# Nanobody design against a bacterial HEPN domain-containing protein

Target, a HEPN domain-containing protein from bacteria: MIKPDNLLSTAKEFSLDENEVILRESIKLSYYYVYHTVYLLLNEKNINCNDQKMGSHEQLIGRVKSINDKEGRKLGDILRRLRNRRVNACYSLDKNNFTKQLASQHILECEKYIERFSNLIK

Starting nanobody, numbered sequentially along its chain: QVQLVETGGGLVQPGGSLRLSCTASGFTSSTDSATWYRQAPGKQRELVAVIRFDRNSTNYTDSVRGRFTISRDNTKNMVYLQMNSLKPEDTAVYYCNVGANISWGQGTQVTVSS

All structures and outcomes here reflect how a model saw the interface, and none was measured in a laboratory.

## Step 1: p.Ile51Arg

The binder's Ile51, in CDR2, only grazed target Tyr91. Its replacement with arginine brought a predicted loss, and the starting sequence remained the working design. The variant could not be placed reliably on the target. Position 51 usually faces into the nanobody fold, where a charge may have disturbed the loop.

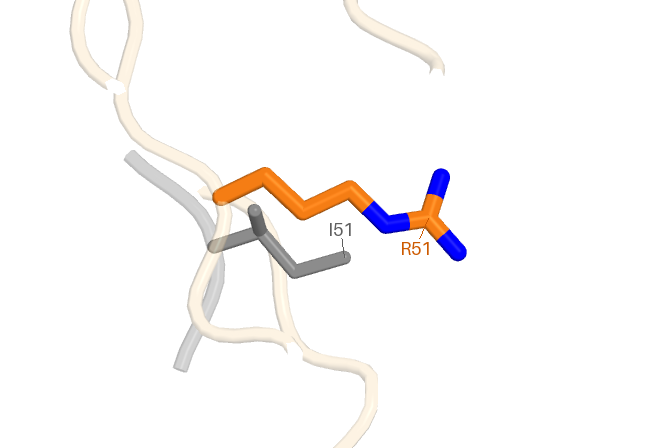
Close-up of p.Ile51Arg, with the old side chain gray and the new one orange; target residues, blue in these views, are too distant to appear. Only one of the repeated predictions is pictured each time, with dashes for its possible hydrogen bonds; the discussion ignores those that don't recur across predictions.

## Step 2: p.Asp32Ser and p.Arg52Leu

In the binder's CDR1, Asp32 hydrogen-bonded to target Tyr32 and His57, made a backbone hydrogen bond with Tyr91 and formed a salt bridge with Arg86. In CDR2, Arg52 rested against target Tyr91, close to the like charge of Arg83. Together the replacements gave a predicted gain and became the working design.

Ser32 hydrogen-bonded to target Tyr32, His57 and Arg86, while Leu52 kept the Tyr91 packing. Binder Ser30 added backbone hydrogen bonds with Tyr32 and His57, Val50 reached Cys90, and Ser33 left Tyr91. Relief of charge repulsion was a plausible cause, although this step alone could not apportion the credit.

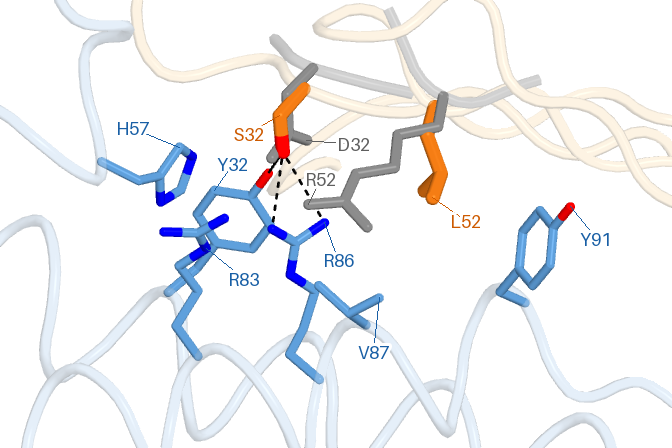
p.Asp32Ser and p.Arg52Leu with target Tyr32, His57, Arg83, Arg86, Val87 and Tyr91.

## Step 3: p.Ile102Val

Binder Ile102, in CDR3, lay against target Thr10 and Leu29. Shortening it left the prediction essentially unchanged, so isoleucine stayed. Valine kept those contacts and also touched Leu7, suggesting that either branched, nonpolar side chain suited this patch.

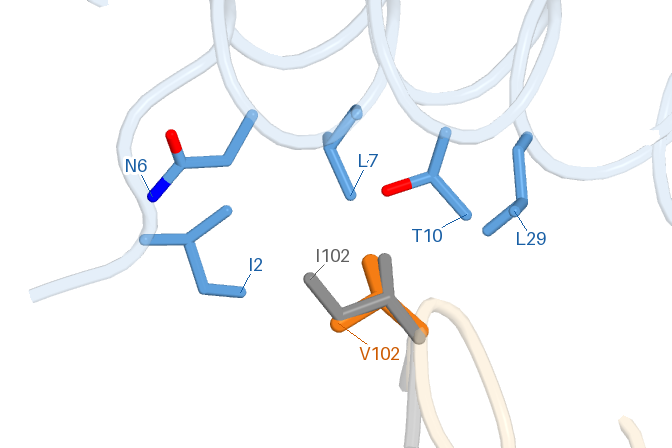
p.Ile102Val with target Ile2, Asn6, Leu7, Thr10 and Leu29.

## Step 4: p.Ser30Phe and p.Leu52Phe

Binder Ser30 made backbone hydrogen bonds with target Tyr32 and His57 and sat against Tyr35, while Leu52 leaned on Tyr91. A large predicted loss followed the double replacement, which was discarded. No dependable binding arrangement emerged. Either ring might have crowded its site, but their effects could not be separated.

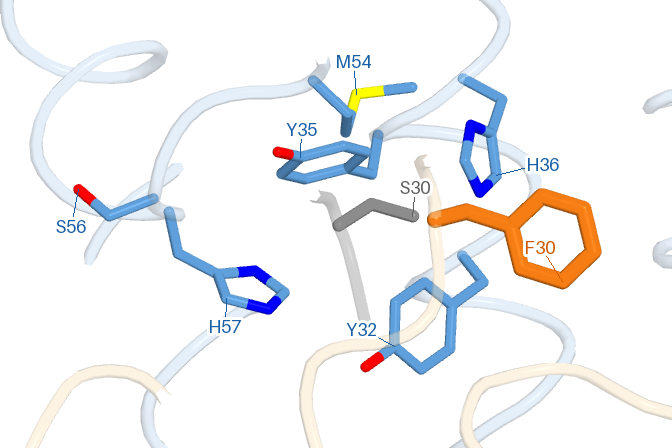
p.Ser30Phe with target Tyr32, Tyr35, His36, Ser56 and His57.

## Step 5: p.Gly99Leu

Gly99, in the binder's CDR3, formed a backbone hydrogen bond with target Lys28. Leucine caused a large predicted loss, and glycine was retained. The model could not settle on a complex. Glycine permits close approach and unusual backbone angles, and leucine may have denied the loop either.

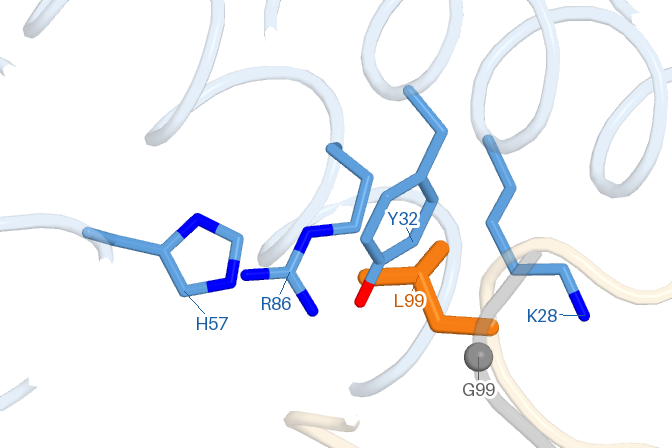
p.Gly99Leu overlaid on the earlier pose, with target Lys28, Tyr32, His57 and Arg86.

## Step 6: p.Ala100Ser

The next CDR3 residue, Ala100, nestled against target Leu7 and Tyr32. The replacement was neutral in the prediction and was not kept. Serine preserved those contacts, and binder Leu47 picked up target Val21. The added hydroxyl apparently fitted but found no hydrogen-bond partner on the target.

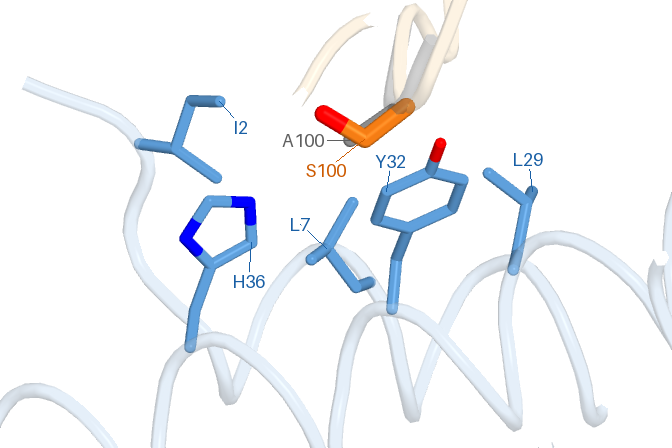
p.Ala100Ser with target Ile2, Leu7, Leu29, Tyr32 and His36.

## Step 7: p.Asn101Tyr

Binder Asn101, also in CDR3, had only marginal contact with target Leu29. With tyrosine came a large predicted loss, leaving the working design as it was. The variant's position on the target was uncertain. So faint an original contact did not explain the result; an altered loop shape was one possibility.

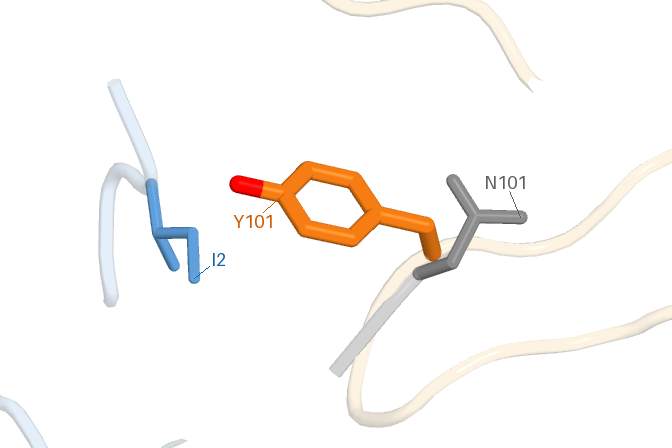
p.Asn101Tyr with target Ile2.

## Step 8: p.Thr28Asp

Thr28, in the binder's CDR1, had no consistent contact with the target. Aspartate produced a predicted gain and joined the working design. It brushed target Ile2 and His36, and binder Leu47 came against Val21. These small changes did not clearly account for the gain, although a negative charge may have suited the neighborhood of His36 and the target's amino terminus.

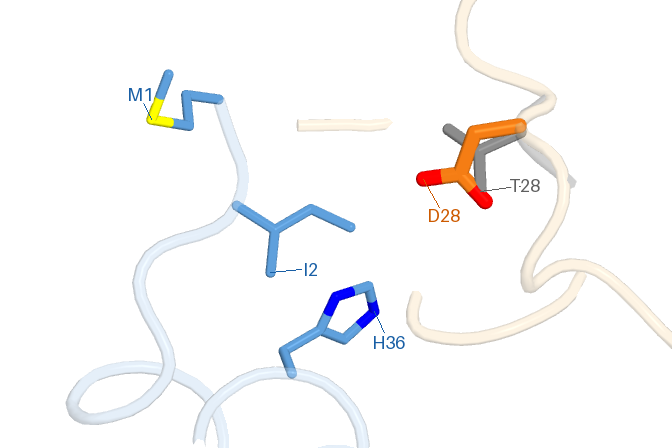
p.Thr28Asp with target Met1, Ile2 and His36.

## Step 9: p.Ser57Pro

Binder Ser57, in CDR2, rested on target Tyr91. Neither gain nor loss was predicted for proline, so serine remained. Proline still met Tyr91, but binder Asp54 lost its salt bridge with Arg83. The loop seemed to tolerate the rigid residue without benefiting from it.

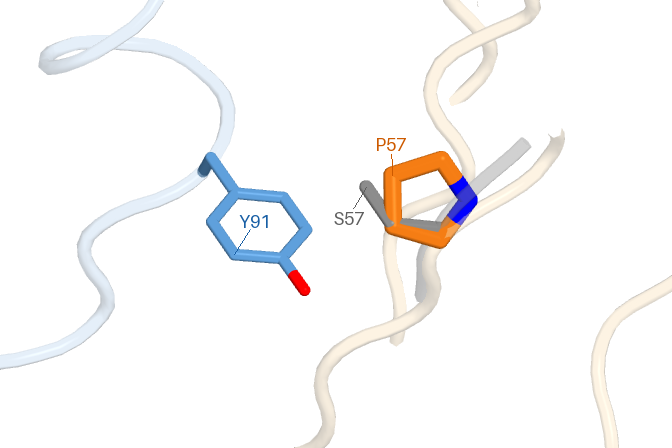
p.Ser57Pro with target Tyr91.

## Step 10: p.Ser30Asn

By now binder Ser30 hydrogen-bonded to target His36, in addition to its backbone bonds with Tyr32 and His57 and its packing against Tyr35. Asparagine was rejected with a large predicted loss. Only the Tyr35 contact survived. Although still polar, the larger side chain probably pushed the loop out of hydrogen-bonding position.

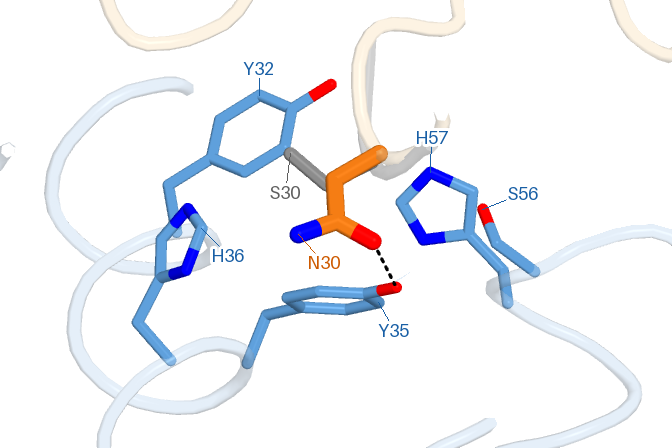
p.Ser30Asn with target Tyr32, Tyr35, His36, Ser56 and His57.

## Step 11: p.Gly99Ser

This replacement put a small side chain on binder Gly99, whose backbone bonded to target Lys28. The predicted loss was large, and glycine stayed. Ser99 touched and hydrogen-bonded to target Tyr32, but the Lys28 bond vanished, as did those from binder Ser30 to His36 and Ser32 to His57. Taken with the leucine result, this suggested that even a small side chain disturbed the nanobody's seating.

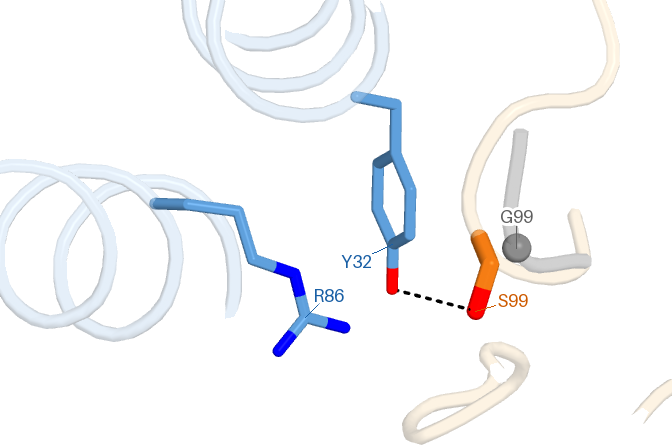
p.Gly99Ser with target Tyr32 and Arg86.

## Step 12: p.Ser33Asn

In the binder's CDR1, Ser33 lightly touched target Arg86 and Cys90. Asparagine led to a large predicted loss and was dropped. No convincing complex was obtained. The light contacts offered little explanation, though there may have been too little room for the amide.

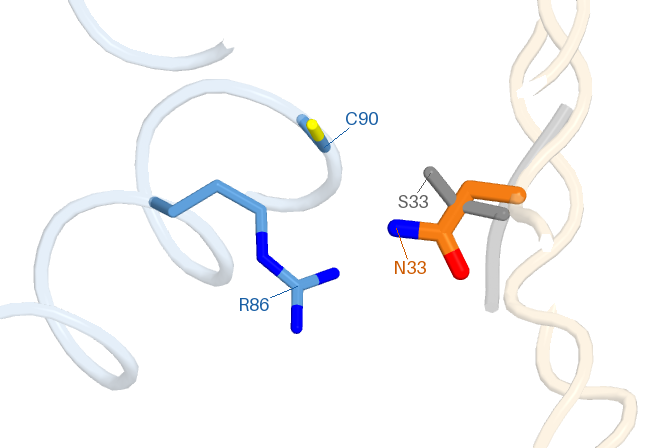
p.Ser33Asn with target Arg86 and Cys90.

## Step 13: p.Leu52Arg

Binder Leu52, lying against target Tyr91, was returned to its original arginine. The reversal caused a large predicted loss, so leucine was kept. Arginine still reached Tyr91 but again placed a positive charge near Arg83. Hydrogen bonds from binder Ser30 to His36, Ser32 to Tyr32 and the Arg45 backbone to Asn19 disappeared. This isolated leucine's value, which probably lay in covering Tyr91 without repelling Arg83.

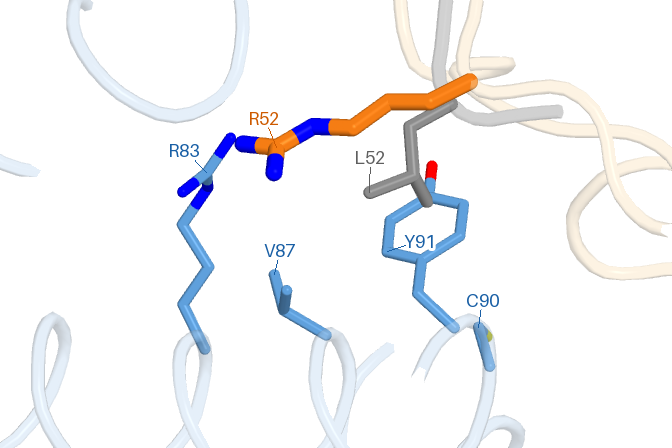
p.Leu52Arg with target Arg83, Val87, Cys90 and Tyr91.

## Step 14: p.Asn59His

Asn59, in the binder's CDR2, hydrogen-bonded to the backbone of target Tyr91 and lay against Tyr91 and Leu93. Histidine incurred a large predicted loss and was not carried forward. The model found no trustworthy placement for it. A backbone partner demands precise geometry, which the bulkier ring probably could not reproduce.

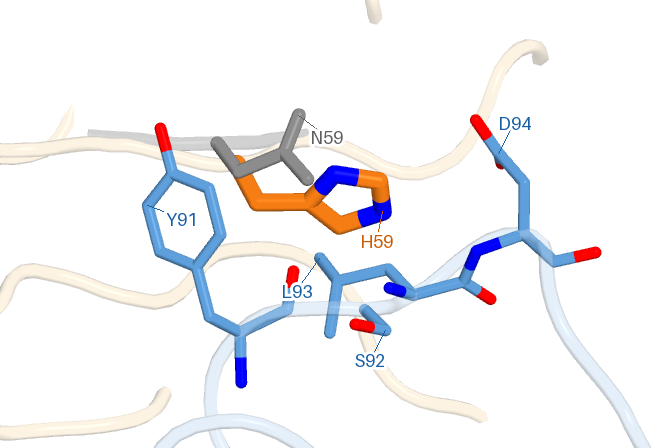
p.Asn59His overlaid on the earlier pose, with target Tyr91, Ser92, Leu93 and Asp94.

## Step 15: p.Leu52Tyr and p.Asp54Glu

In CDR2, binder Leu52 covered target Tyr91, and Asp54 formed a salt bridge with Arg83. The pair of replacements was set aside after a large predicted loss. The binding arrangement was unresolved. Tyrosine may have been too bulky, or glutamate too long for the same salt bridge, and neither was tested alone.

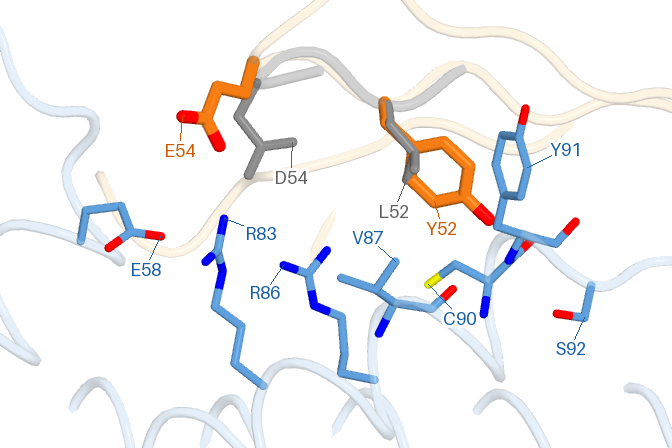
p.Leu52Tyr and p.Asp54Glu overlaid on the earlier pose, with target Arg83, Arg86, Val87, Cys90 and Tyr91.

## Step 16: p.Ser30Asp and p.Ile102Leu

Binder Ser30 engaged target Tyr32, Tyr35, His36 and His57, while Ile102 fitted against Leu7, Thr10 and Leu29. The outcome was a large predicted loss, and neither replacement was kept. No reliable complex was modelled. Aspartate's resemblance to the asparagine of step 10 made position 30 a suspect, but leucine's different branching could also have mattered.

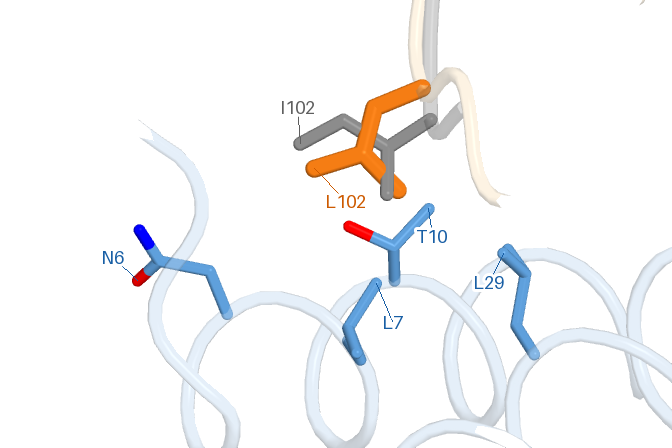
p.Ile102Leu with target Asn6, Leu7, Thr10 and Leu29.

## Step 17: p.Asn97Arg

At the base of the binder's CDR3, Asn97 hydrogen-bonded to target Glu25. A predicted gain brought arginine into the working design.

Arg97 lay along Glu25 and formed a salt bridge with it. Binder Thr35 and Tyr37 gained hydrogen bonds to target Lys28, and Arg45 met Val21. Meanwhile binder Leu47 lost Val21 and Leu93, and Val50 lost Leu93. Pairing opposite charges probably drew this side of the nanobody toward the helix bearing Glu25, outweighing the lost packing.

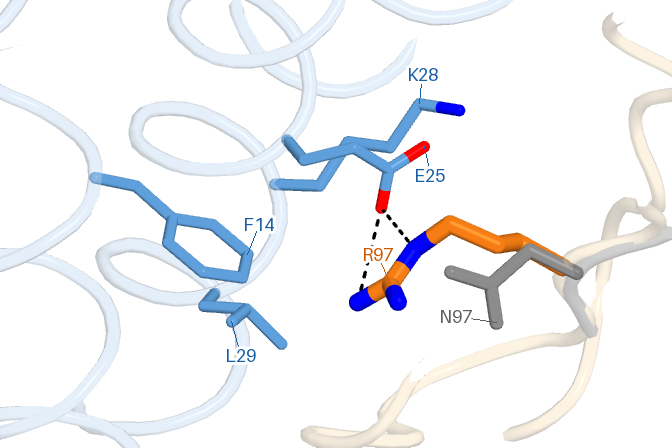
p.Asn97Arg with target Phe14, Glu25, Lys28 and Leu29.

## Step 18: p.Ser32Asp

Binder Ser32, now hydrogen-bonded only to target Arg86, was changed back to aspartate. The prediction held about level, and serine stayed. Asp32 formed salt bridges with target Arg83 and Arg86, hydrogen-bonded to Tyr32 and His57, and pressed against His57. Binder Ser57 gained contact with Tyr91, while Ser30 lost its backbone bond with Tyr32.

The extra polar contacts may have been offset by that loss and the cost of stripping water from a charge. Together with step 13, this pointed to Leu52 as the main source of the gain in step 2.

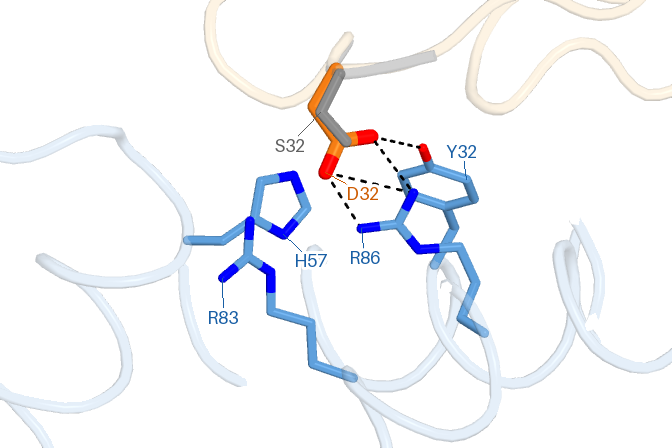
p.Ser32Asp with target Tyr32, His57, Arg83 and Arg86.

## Step 19: p.Arg97Leu

Binder Arg97 lay against target Glu25 and paired with its charge. Leucine resulted in a large predicted loss, so arginine was retained. The variant could not be docked with any certainty. Unlike asparagine or arginine, leucine could offer the carboxylate no hydrogen bond, and probably left it without a partner.

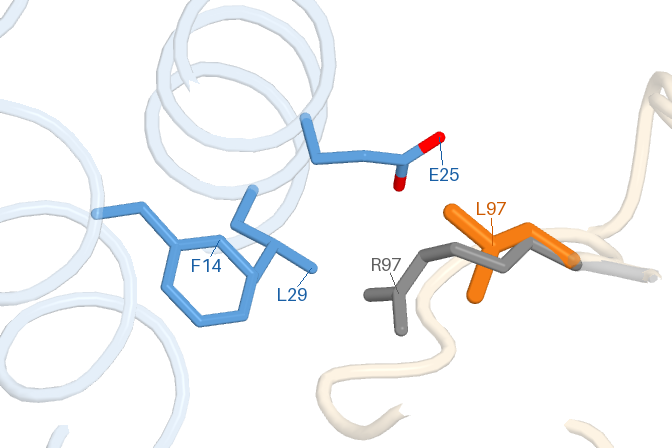
p.Arg97Leu overlaid on the earlier pose, with target Phe14, Glu25 and Leu29.

## The resulting design

The best design was the one reached in step 17, carrying p.Thr28Asp, p.Asp32Ser, p.Arg52Leu and p.Asn97Arg. It showed a large predicted gain over the start, and its interface was modelled with confidence.

Final nanobody: QVQLVETGGGLVQPGGSLRLSCTASGFDSSTSSATWYRQAPGKQRELVAVILFDRNSTNYTDSVRGRFTISRDNTKNMVYLQMNSLKPEDTAVYYCRVGANISWGQGTQVTVSS

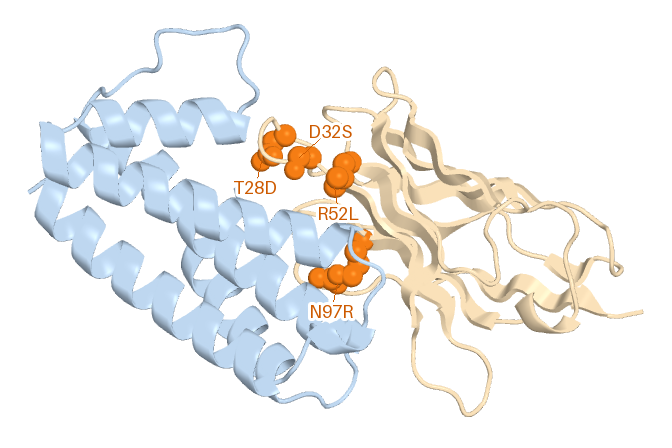
The whole final complex, with the target pale blue, the binder pale orange and the side chains that differ from the start as orange spheres.

## What this target wants from a binder

The predictions favored matching the target's charges. Target Glu25 was best served by arginine at binder position 97, with Thr35 and Tyr37 bonding to nearby Lys28. Around target Arg83 and Tyr91, they favored nonpolar Leu52 beside acidic Asp54, with Asn59 bonding to the Tyr91 backbone.

In CDR1, small Ser30 carried the hydrogen bonds to target Tyr32, His36 and His57. Position 32 accepted serine or aspartate facing Arg86, and aspartate was preferred to threonine at 28. In CDR3, glycine was favored at 99, alanine or serine at 100, and isoleucine or valine at 102 against target Leu7, Thr10 and Leu29. Framework residues Tyr37, Gln44, Arg45, Leu47 and Trp104 covered the target from Asn19 to Glu25, but were never varied.

The predictions argued against a positive charge at binder position 52, a nonpolar residue at 97, and larger side chains at 30, 33, 59 and 99. Aromatic rings at 52 also fared badly, though only alongside other replacements. Arginine at 51 and tyrosine at 101 were disfavored too, even though the original residues made little contact with the target.